Substitutions in a minibinder against a Planctomycetia oxidoreductase protein

The target is an oxidoreductase molybdopterin-binding domain-containing protein from Planctomycetia, possibly just one domain of it.

Target sequence: MASPPLKISGLVANAVDLTHEAMKALPAHVQVGNVNTIVPKYSGSGIKLAAILEVAQPEEGVDYIGLHGTLDDFHASIPLNVIAASAVIMYSDSEGNPLEAKDGGPYRFLIPNSAACHTDEIDECANVKFLDHIEFTSGKGFDNRPEDDEAHEALHKSQE

Starting minibinder, 64 residues: QSEVEKLFERFKKAFKNGDYKTVMNAETYEKDKELFRALVKKNPGNEELQIVFLAFLAAKSALQ

Modelled complex:
Amino acid sequence: MASPPLKISGLVANAVDLTHEAMKALPAHVQVGNVNTIVPKYSGSGIKLAAILEVAQPEEGVDYIGLHGTLDDFHASIPLNVIAASAVIMYSDSEGNPLEAKDGGPYRFLIPNSAACHTDEIDECANVKFLDHIEFTSGKGFDNRPEDDEAHEALHKSQE
Amino acid sequence: QSEVEKLFERFKKAFKNGDYKTVMNAETYEKDKELFRALVKKNPGNEELQIVFLAFLAAKSALQ
């Protein structure tokens, strides 16, 4: 039974789908053996966002990354340059299996807290569960995160 | 075509062994990329080809 793919789209030279098997097969230098080094409460394997950048090759002018979770209709668009060096896509639990929905699968987008704290366009919501689609855009793309403080806080708690 | 398939098999073997640097060459990277892209396009549905091609693309950063 094949894992659902992570769709990569937008202003890219290579629109691709990355399955659990494809991510697991990527070279060792882009693997993160345990994502607890990125966000301590999670445990499992990930790949660096840099691997996705090398695979998809976003075009010149791309400056935003769209993060999409179909299961919960979550959509965020954040500046790419702030998180490109530090972001990780979690693709596997600590036993090497694909992530199930109860564990935030099919994939999670993780940003270390230090990167999340330094721009008003990145917030704690950039730790996205149910991730199934990454989109590269010129300028800010579709983002349905609530703007008021009370709704924003409730959203963060639901992503835990 | 046959030469592209031989090149691809060398890359596949190297990636399984973790030795991708023995086959990656910065001077031929763009040429090899286009040859593999064409091979993958000619064989839609071959998951193994797609996975190896994606690993080849992701290995570029090890060159520079």

The target site spans strand residues Val16 and Leu18, helical residues Glu21, Ala22, His29 and Val55, and a loop containing Pro27. The binder's third helix initially covers most of it, while binder Tyr20 rests against target Pro27 and binder Arg37 hydrogen-bonds to target Asn14.

All structures and binding effects here are computed, not measured. Each variant makes substitutions in the baseline, the best binder so far, and is compared with it.

1. Q: What is the verdict on leucine 54 to isoleucine: a help, a hindrance, or neither? A: Neither, really; predicted binding is about the same, and the baseline stays. In the third helix, Leu54 packs against target Val16 and Leu18, whereas isoleucine meets target Leu18 and Val55. The branched side chain appears to trade one hydrophobic contact for a comparable one.

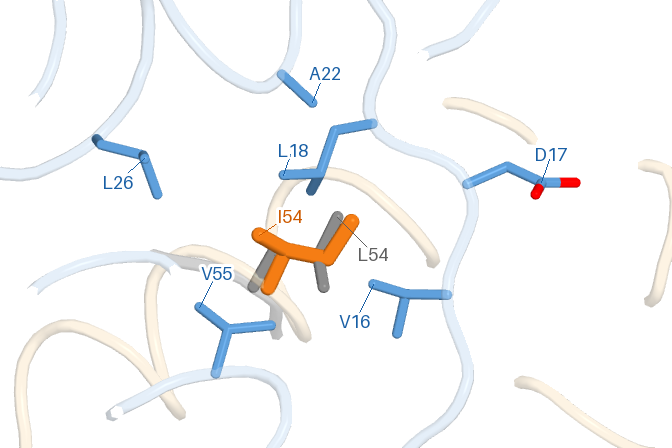
Leucine 54 (gray) to isoleucine (orange), with target residues including Val16, Leu18 and Val55 in blue. Throughout, dashed lines are the polar contacts of just the one model drawn; only those that persist from model to model count as bonds in the text.

2. Q: Should tyrosine 20 to tryptophan, leucine 57 to lysine and alanine 58 to lysine be avoided as a set? A: Yes, predicted binding drops. In the baseline, Tyr20 and Ala58 lie against target Pro27, and Leu57 against target Val55. The variant cannot be placed reliably. Two charges on a nonpolar face could be responsible, but so could the larger ring.

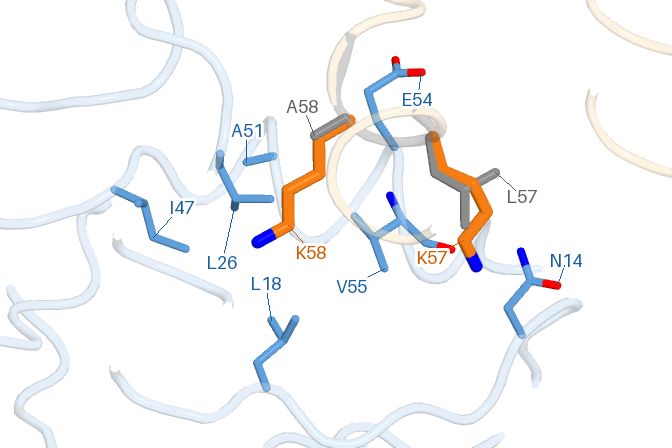
Leucine 57 and alanine 58 to lysine, overlaid on the baseline pose near target Leu26, Glu54 and Val55.

3. Q: Does glycine 18 to glutamine damage binding to the target? A: It doesn't; predicted binding improves, and this becomes the baseline. Gly18, in a binder loop, has no steady contact. Glutamine packs against target Pro27 and Ala28 and hydrogen-bonds to the latter's backbone. Its length and amide tip probably let the loop engage a surface that glycine cannot reach.

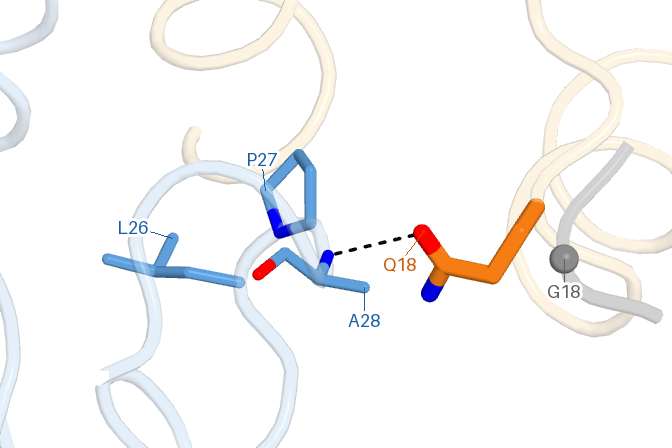
Glycine 18 to glutamine, beside target Leu26, Pro27 and Ala28.

4. Q: Are arginine 37 to threonine, leucine 57 to tyrosine and alanine 59 to leucine together likely to strengthen binding? A: No, they are predicted to weaken it greatly. They replace the second-helix arginine bonded to target Asn14, the leucine on target Val55, and an alanine grazing target Pro27 and His29. No dependable binding geometry emerges, and the three effects cannot be separated.

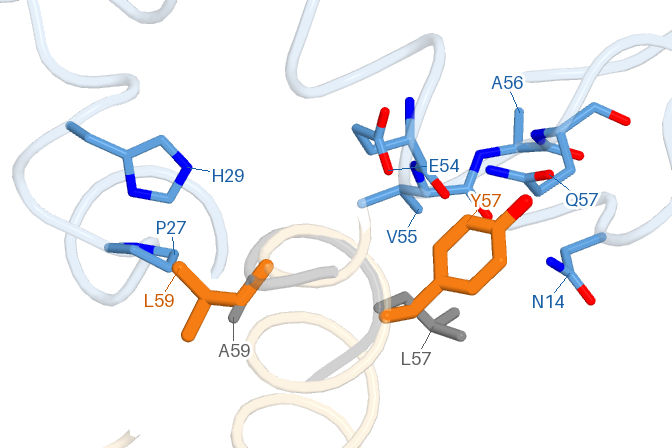
Leucine 57 to tyrosine and alanine 59 to leucine, overlaid on the baseline pose near target Pro27, His29 and Val55.

5. Q: Do tyrosine 20 to leucine, arginine 37 to leucine and alanine 62 to arginine add up to a help, a hindrance, or neither? A: A large hindrance to predicted binding. The binder gives up its ring against target Pro27 and its hydrogen-bond donor to target Asn14, and gains a long, charged side chain where alanine brushes target His29. Any of these might contribute, and the new contacts are uncertain.

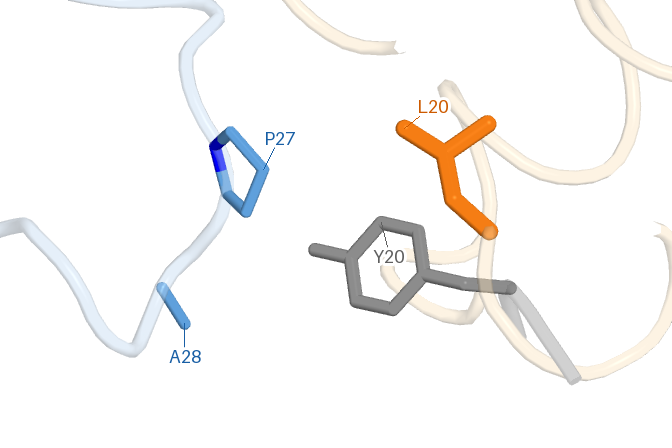
Tyrosine 20 to leucine, overlaid on the baseline pose beside target Pro27 and Ala28.

6. Q: Should leucine 57 to serine be avoided? A: Yes, predicted binding drops sharply. Binder Leu57 covers target Val55, and with serine the binder has no convincing placement. A short, polar side chain probably leaves the valine's hydrophobic surface uncovered. Because this substitution comes alone, it shows that position 57 itself matters.

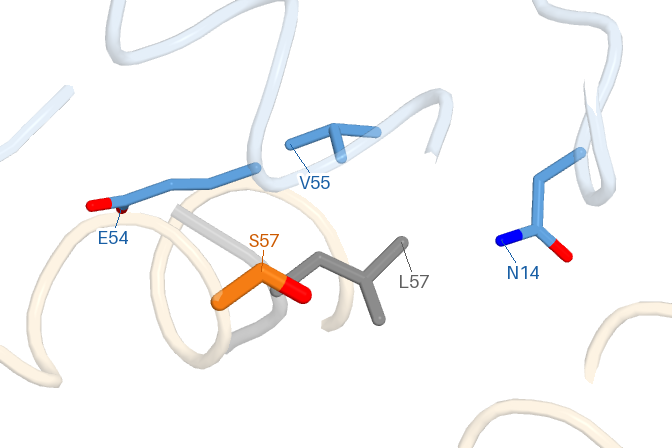
Leucine 57 to serine, near target Asn14, Glu54 and Val55.

7. Q: Does lysine 60 to glutamate damage binding? A: It does; predicted binding suffers. Lys60, in the third helix, only grazes target Glu54, and the variant's contacts are unresolved. Charges interact without tight packing, so the reversal plausibly turns attraction into repulsion.

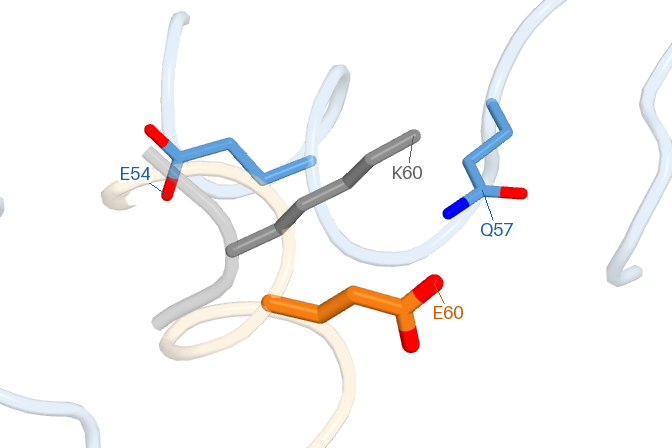
Lysine 60 to glutamate, near target Glu54 and Gln57.

8. Q: Is combining tyrosine 20 to isoleucine, leucine 57 to histidine and serine 61 to threonine likely to strengthen binding? A: No, modelled binding is far weaker. The original residues pack against target Pro27, cover target Val55 and hydrogen-bond to target His29, respectively. The variant yields no trustworthy arrangement. Losing binder Leu57 may be enough, judging by variant 6, but the other substitutions could add to the cost.

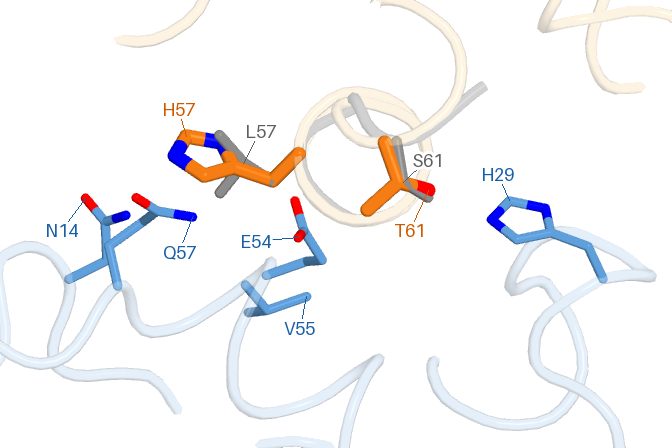
Leucine 57 to histidine and serine 61 to threonine, overlaid on the baseline pose near target His29, Glu54 and Val55.

9. Q: What is the verdict on isoleucine 51 to leucine, alanine 59 to glutamate and lysine 60 to glutamate: help, hindrance, or neither? A: A major hindrance, by prediction. Binder Ile51 sits against target Glu21 and Ala22, while the other two positions skim target Pro27, His29 and Glu54. Added negative charge near that last glutamate may be unfavorable, though there is no reliable structure to confirm it.

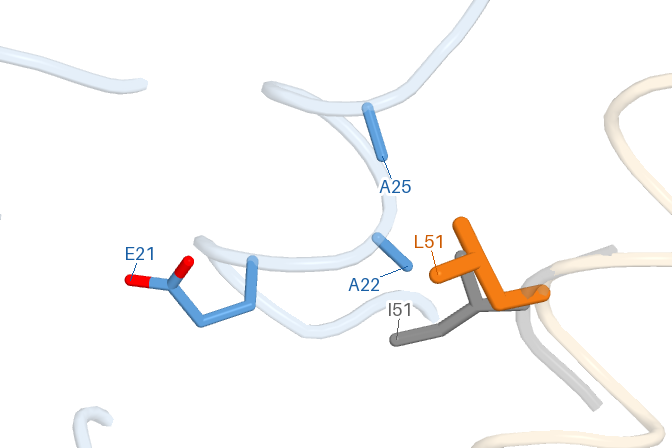
Isoleucine 51 to leucine, near target Glu21, Ala22 and Ala25.

10. Q: Should alanine 58 to isoleucine be avoided? A: Yes, computed binding falls. The methyl group of binder Ala58 fits against target Pro27, and isoleucine leaves the docking uncertain. There may be too little room here for a larger side chain, even a hydrophobic one.

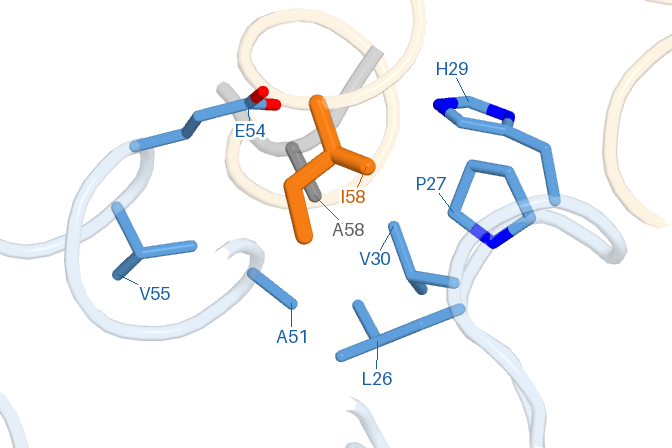
Alanine 58 to isoleucine, among target residues including Leu26, Pro27, His29 and Val55.

11. Q: Does leucine 57 to threonine harm binding? A: It does; predicted binding suffers badly. No clear contact replaces leucine's packing against target Val55. Threonine has a methyl group that serine lacks, but it is probably still too short and polar for this patch.

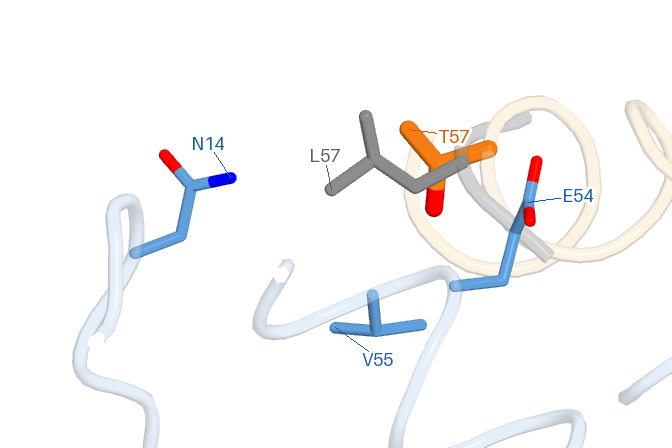
Leucine 57 to threonine, near target Asn14, Glu54 and Val55.

12. Q: Is leucine 57 to lysine alone likely to strengthen binding? A: No, it is expected to weaken it greatly. Lysine is long enough to reach target Val55, yet the binder finds no settled position. Taken with serine and threonine, this suggests that the valine needs a nonpolar partner as well as one of sufficient length.

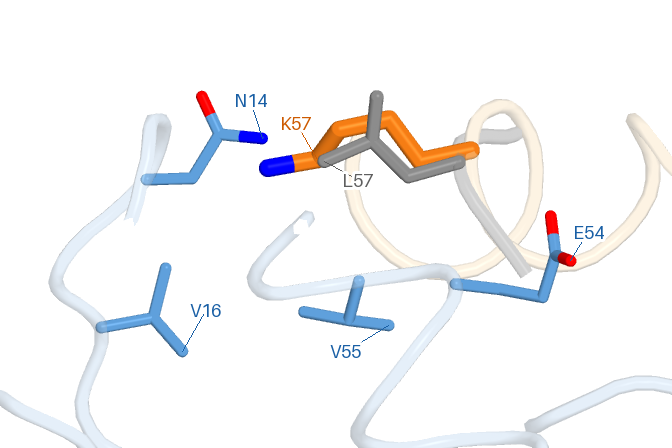
Leucine 57 to lysine, overlaid on the baseline pose near target Val16, Glu54 and Val55.

13. Q: Is isoleucine 51 to leucine, by itself, a help, a hindrance, or neither? A: A hindrance to modelled binding. Isoleucine packs against target Glu21 and Ala22, while leucine's contacts cannot be assigned with confidence. The two have the same size and similar hydrophobicity, so the branching point probably matters for the fit against this helix.

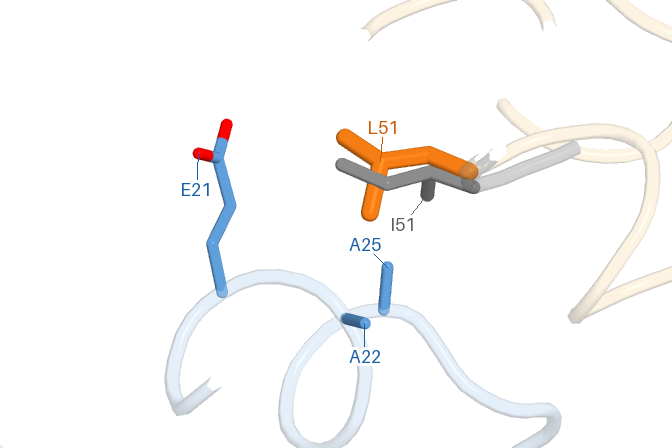
Isoleucine 51 to leucine, beside target Glu21, Ala22 and Ala25.

14. Q: Should phenylalanine 15 to asparagine be avoided? A: No, it greatly boosts predicted binding and joins Gln18 in the baseline. Phe15, in the first helix, makes no lasting contact, whereas asparagine hydrogen-bonds to the backbone of target Ala25. Binder Ala55 also gains packing against target Leu26. Exchanging a bulky ring for a small amide may both add a polar anchor and let the third helix settle closer.

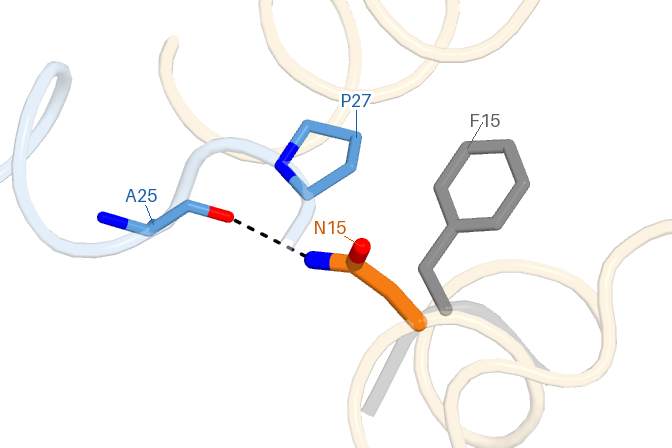
Phenylalanine 15 to asparagine, near target Ala25 and Pro27.

15. Q: On this baseline, does leucine 54 to isoleucine damage binding? A: It does; predicted binding suffers. As in variant 1, the side chain keeps target Leu18 and exchanges target Val16 for Val55. This time binder Ala55 also loses its new contact with target Leu26, which may explain why a previously neutral substitution now has a cost.

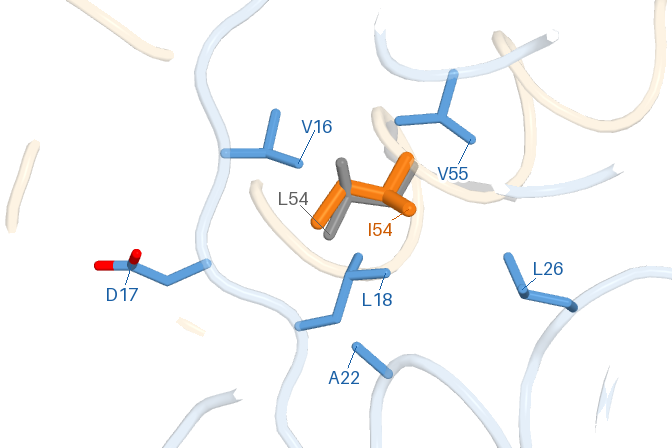
Leucine 54 to isoleucine, with target residues including Val16, Leu18, Leu26 and Val55.

16. Q: Are threonine 28 to glutamine, phenylalanine 53 to tyrosine and alanine 62 to isoleucine likely to strengthen binding? A: Yes, the prediction improves, and all three enter the baseline. Binder positions 28 and 53 have no steady target contact before or after. Near the end of the third helix, Ile62 packs against target His29, which alanine only brushes. That added surface is a plausible cause, but no variant isolates it.

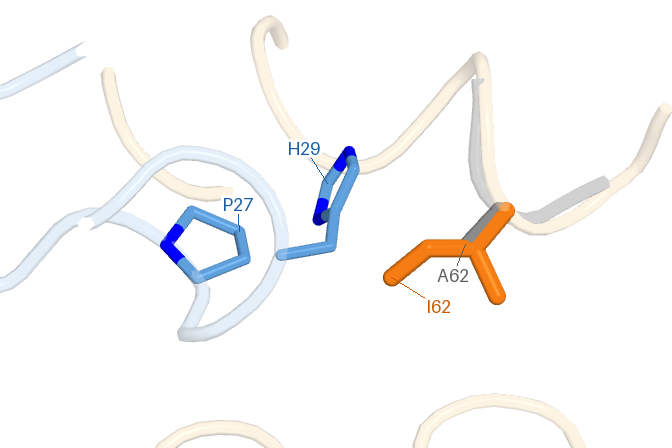
Alanine 62 to isoleucine, beside target Pro27 and His29.

17. Q: What is the verdict on leucine 7 to lysine, leucine 54 to isoleucine and alanine 59 to valine: help, hindrance, or neither? A: A predicted hindrance. Binder position 7 stays out of steady contact, Ile54 again swaps target Val16 for Val55, and Val59 packs against target Pro27, which alanine merely grazes. Binder Lys60 and Ser61 gain backbone hydrogen bonds to target Glu54, but Ser61 loses its bond to target His29. New contacts need not mean a better design, and no single substitution can be blamed.

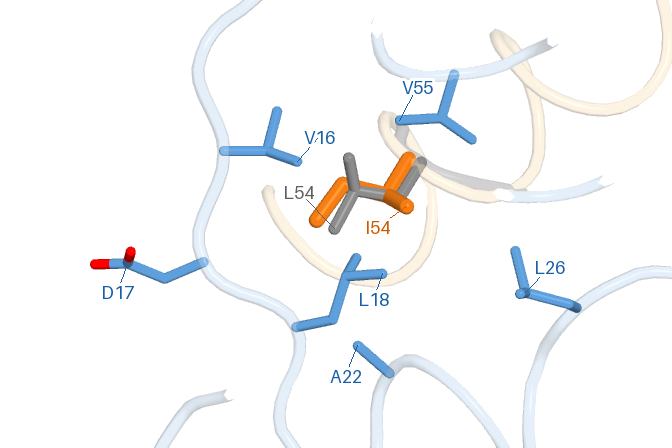
Leucine 54 to isoleucine, near target Val16, Leu18 and Val55.

18. Q: Should phenylalanine 8 to methionine be avoided? A: Yes, predicted binding drops steeply. Neither side chain at this first-helix position steadily touches the target, so the contacts do not explain the result. The ring may support the binder's own fold.

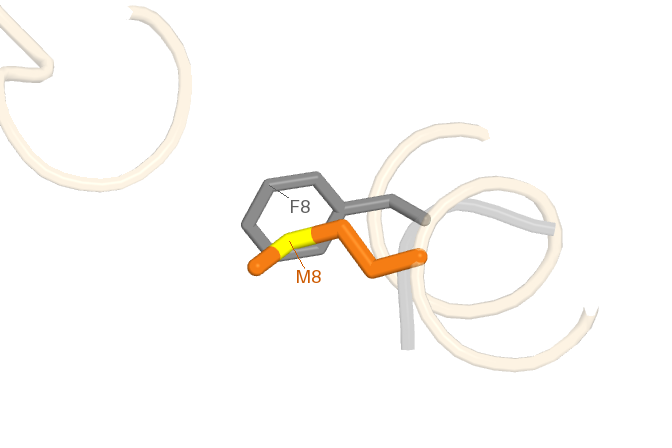
Phenylalanine 8 to methionine, with no target residue close enough to be drawn.

The best design is variant 16, with a confidently modelled interface and far better predicted binding than the start. It carries phenylalanine 15 to asparagine, glycine 18 to glutamine, threonine 28 to glutamine, phenylalanine 53 to tyrosine and alanine 62 to isoleucine.

Final sequence: QSEVEKLFERFKKANKNQDYKTVMNAEQYEKDKELFRALVKKNPGNEELQIVYLAFLAAKSILQ

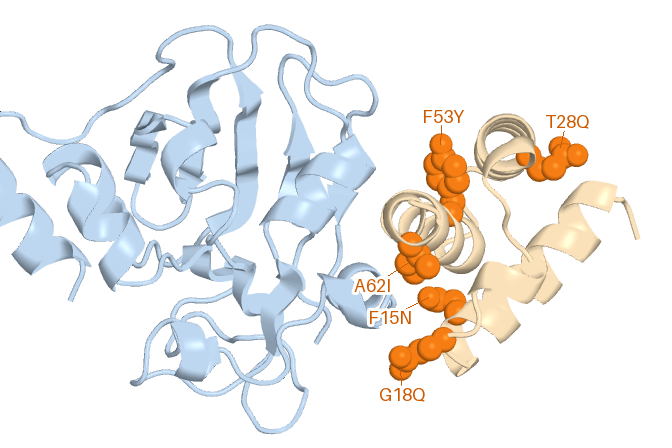
The final complex, with the target pale blue, the binder pale orange and side chains that differ from the start as orange spheres.

For this target, the predictions favor a helix with a closely fitted, mostly nonpolar face. Its larger aliphatic residues are Ile51 against target Glu21 and Ala22, Leu54 against target Val16 and Leu18, and Leu57 against target Val55. The binder's small Ala55 and Ala58 meet target Leu26 and Pro27. At the helix's end, positive Lys60 lies against target Glu54, while Ser61 offers target His29 a hydrogen bond and Ile62 offers it packing.

Beside that helix, the predictions favor amide side chains: binder Asn15 bonds to the backbone of target Ala25, and binder Gln18 rests against target Ala28. Binder Tyr20 keeps its ring on target Pro27. The earlier hydrogen bonds from binder Gln18 and Arg37 are not among the final contacts.

The predictions disfavor polar or charged replacements for binder Leu57, bulk at position 58, negative charge at 60, and leucine–isoleucine swaps at 51 or, once Asn15 is present, at 54. They also favor keeping binder Phe8, although it lies outside the interface.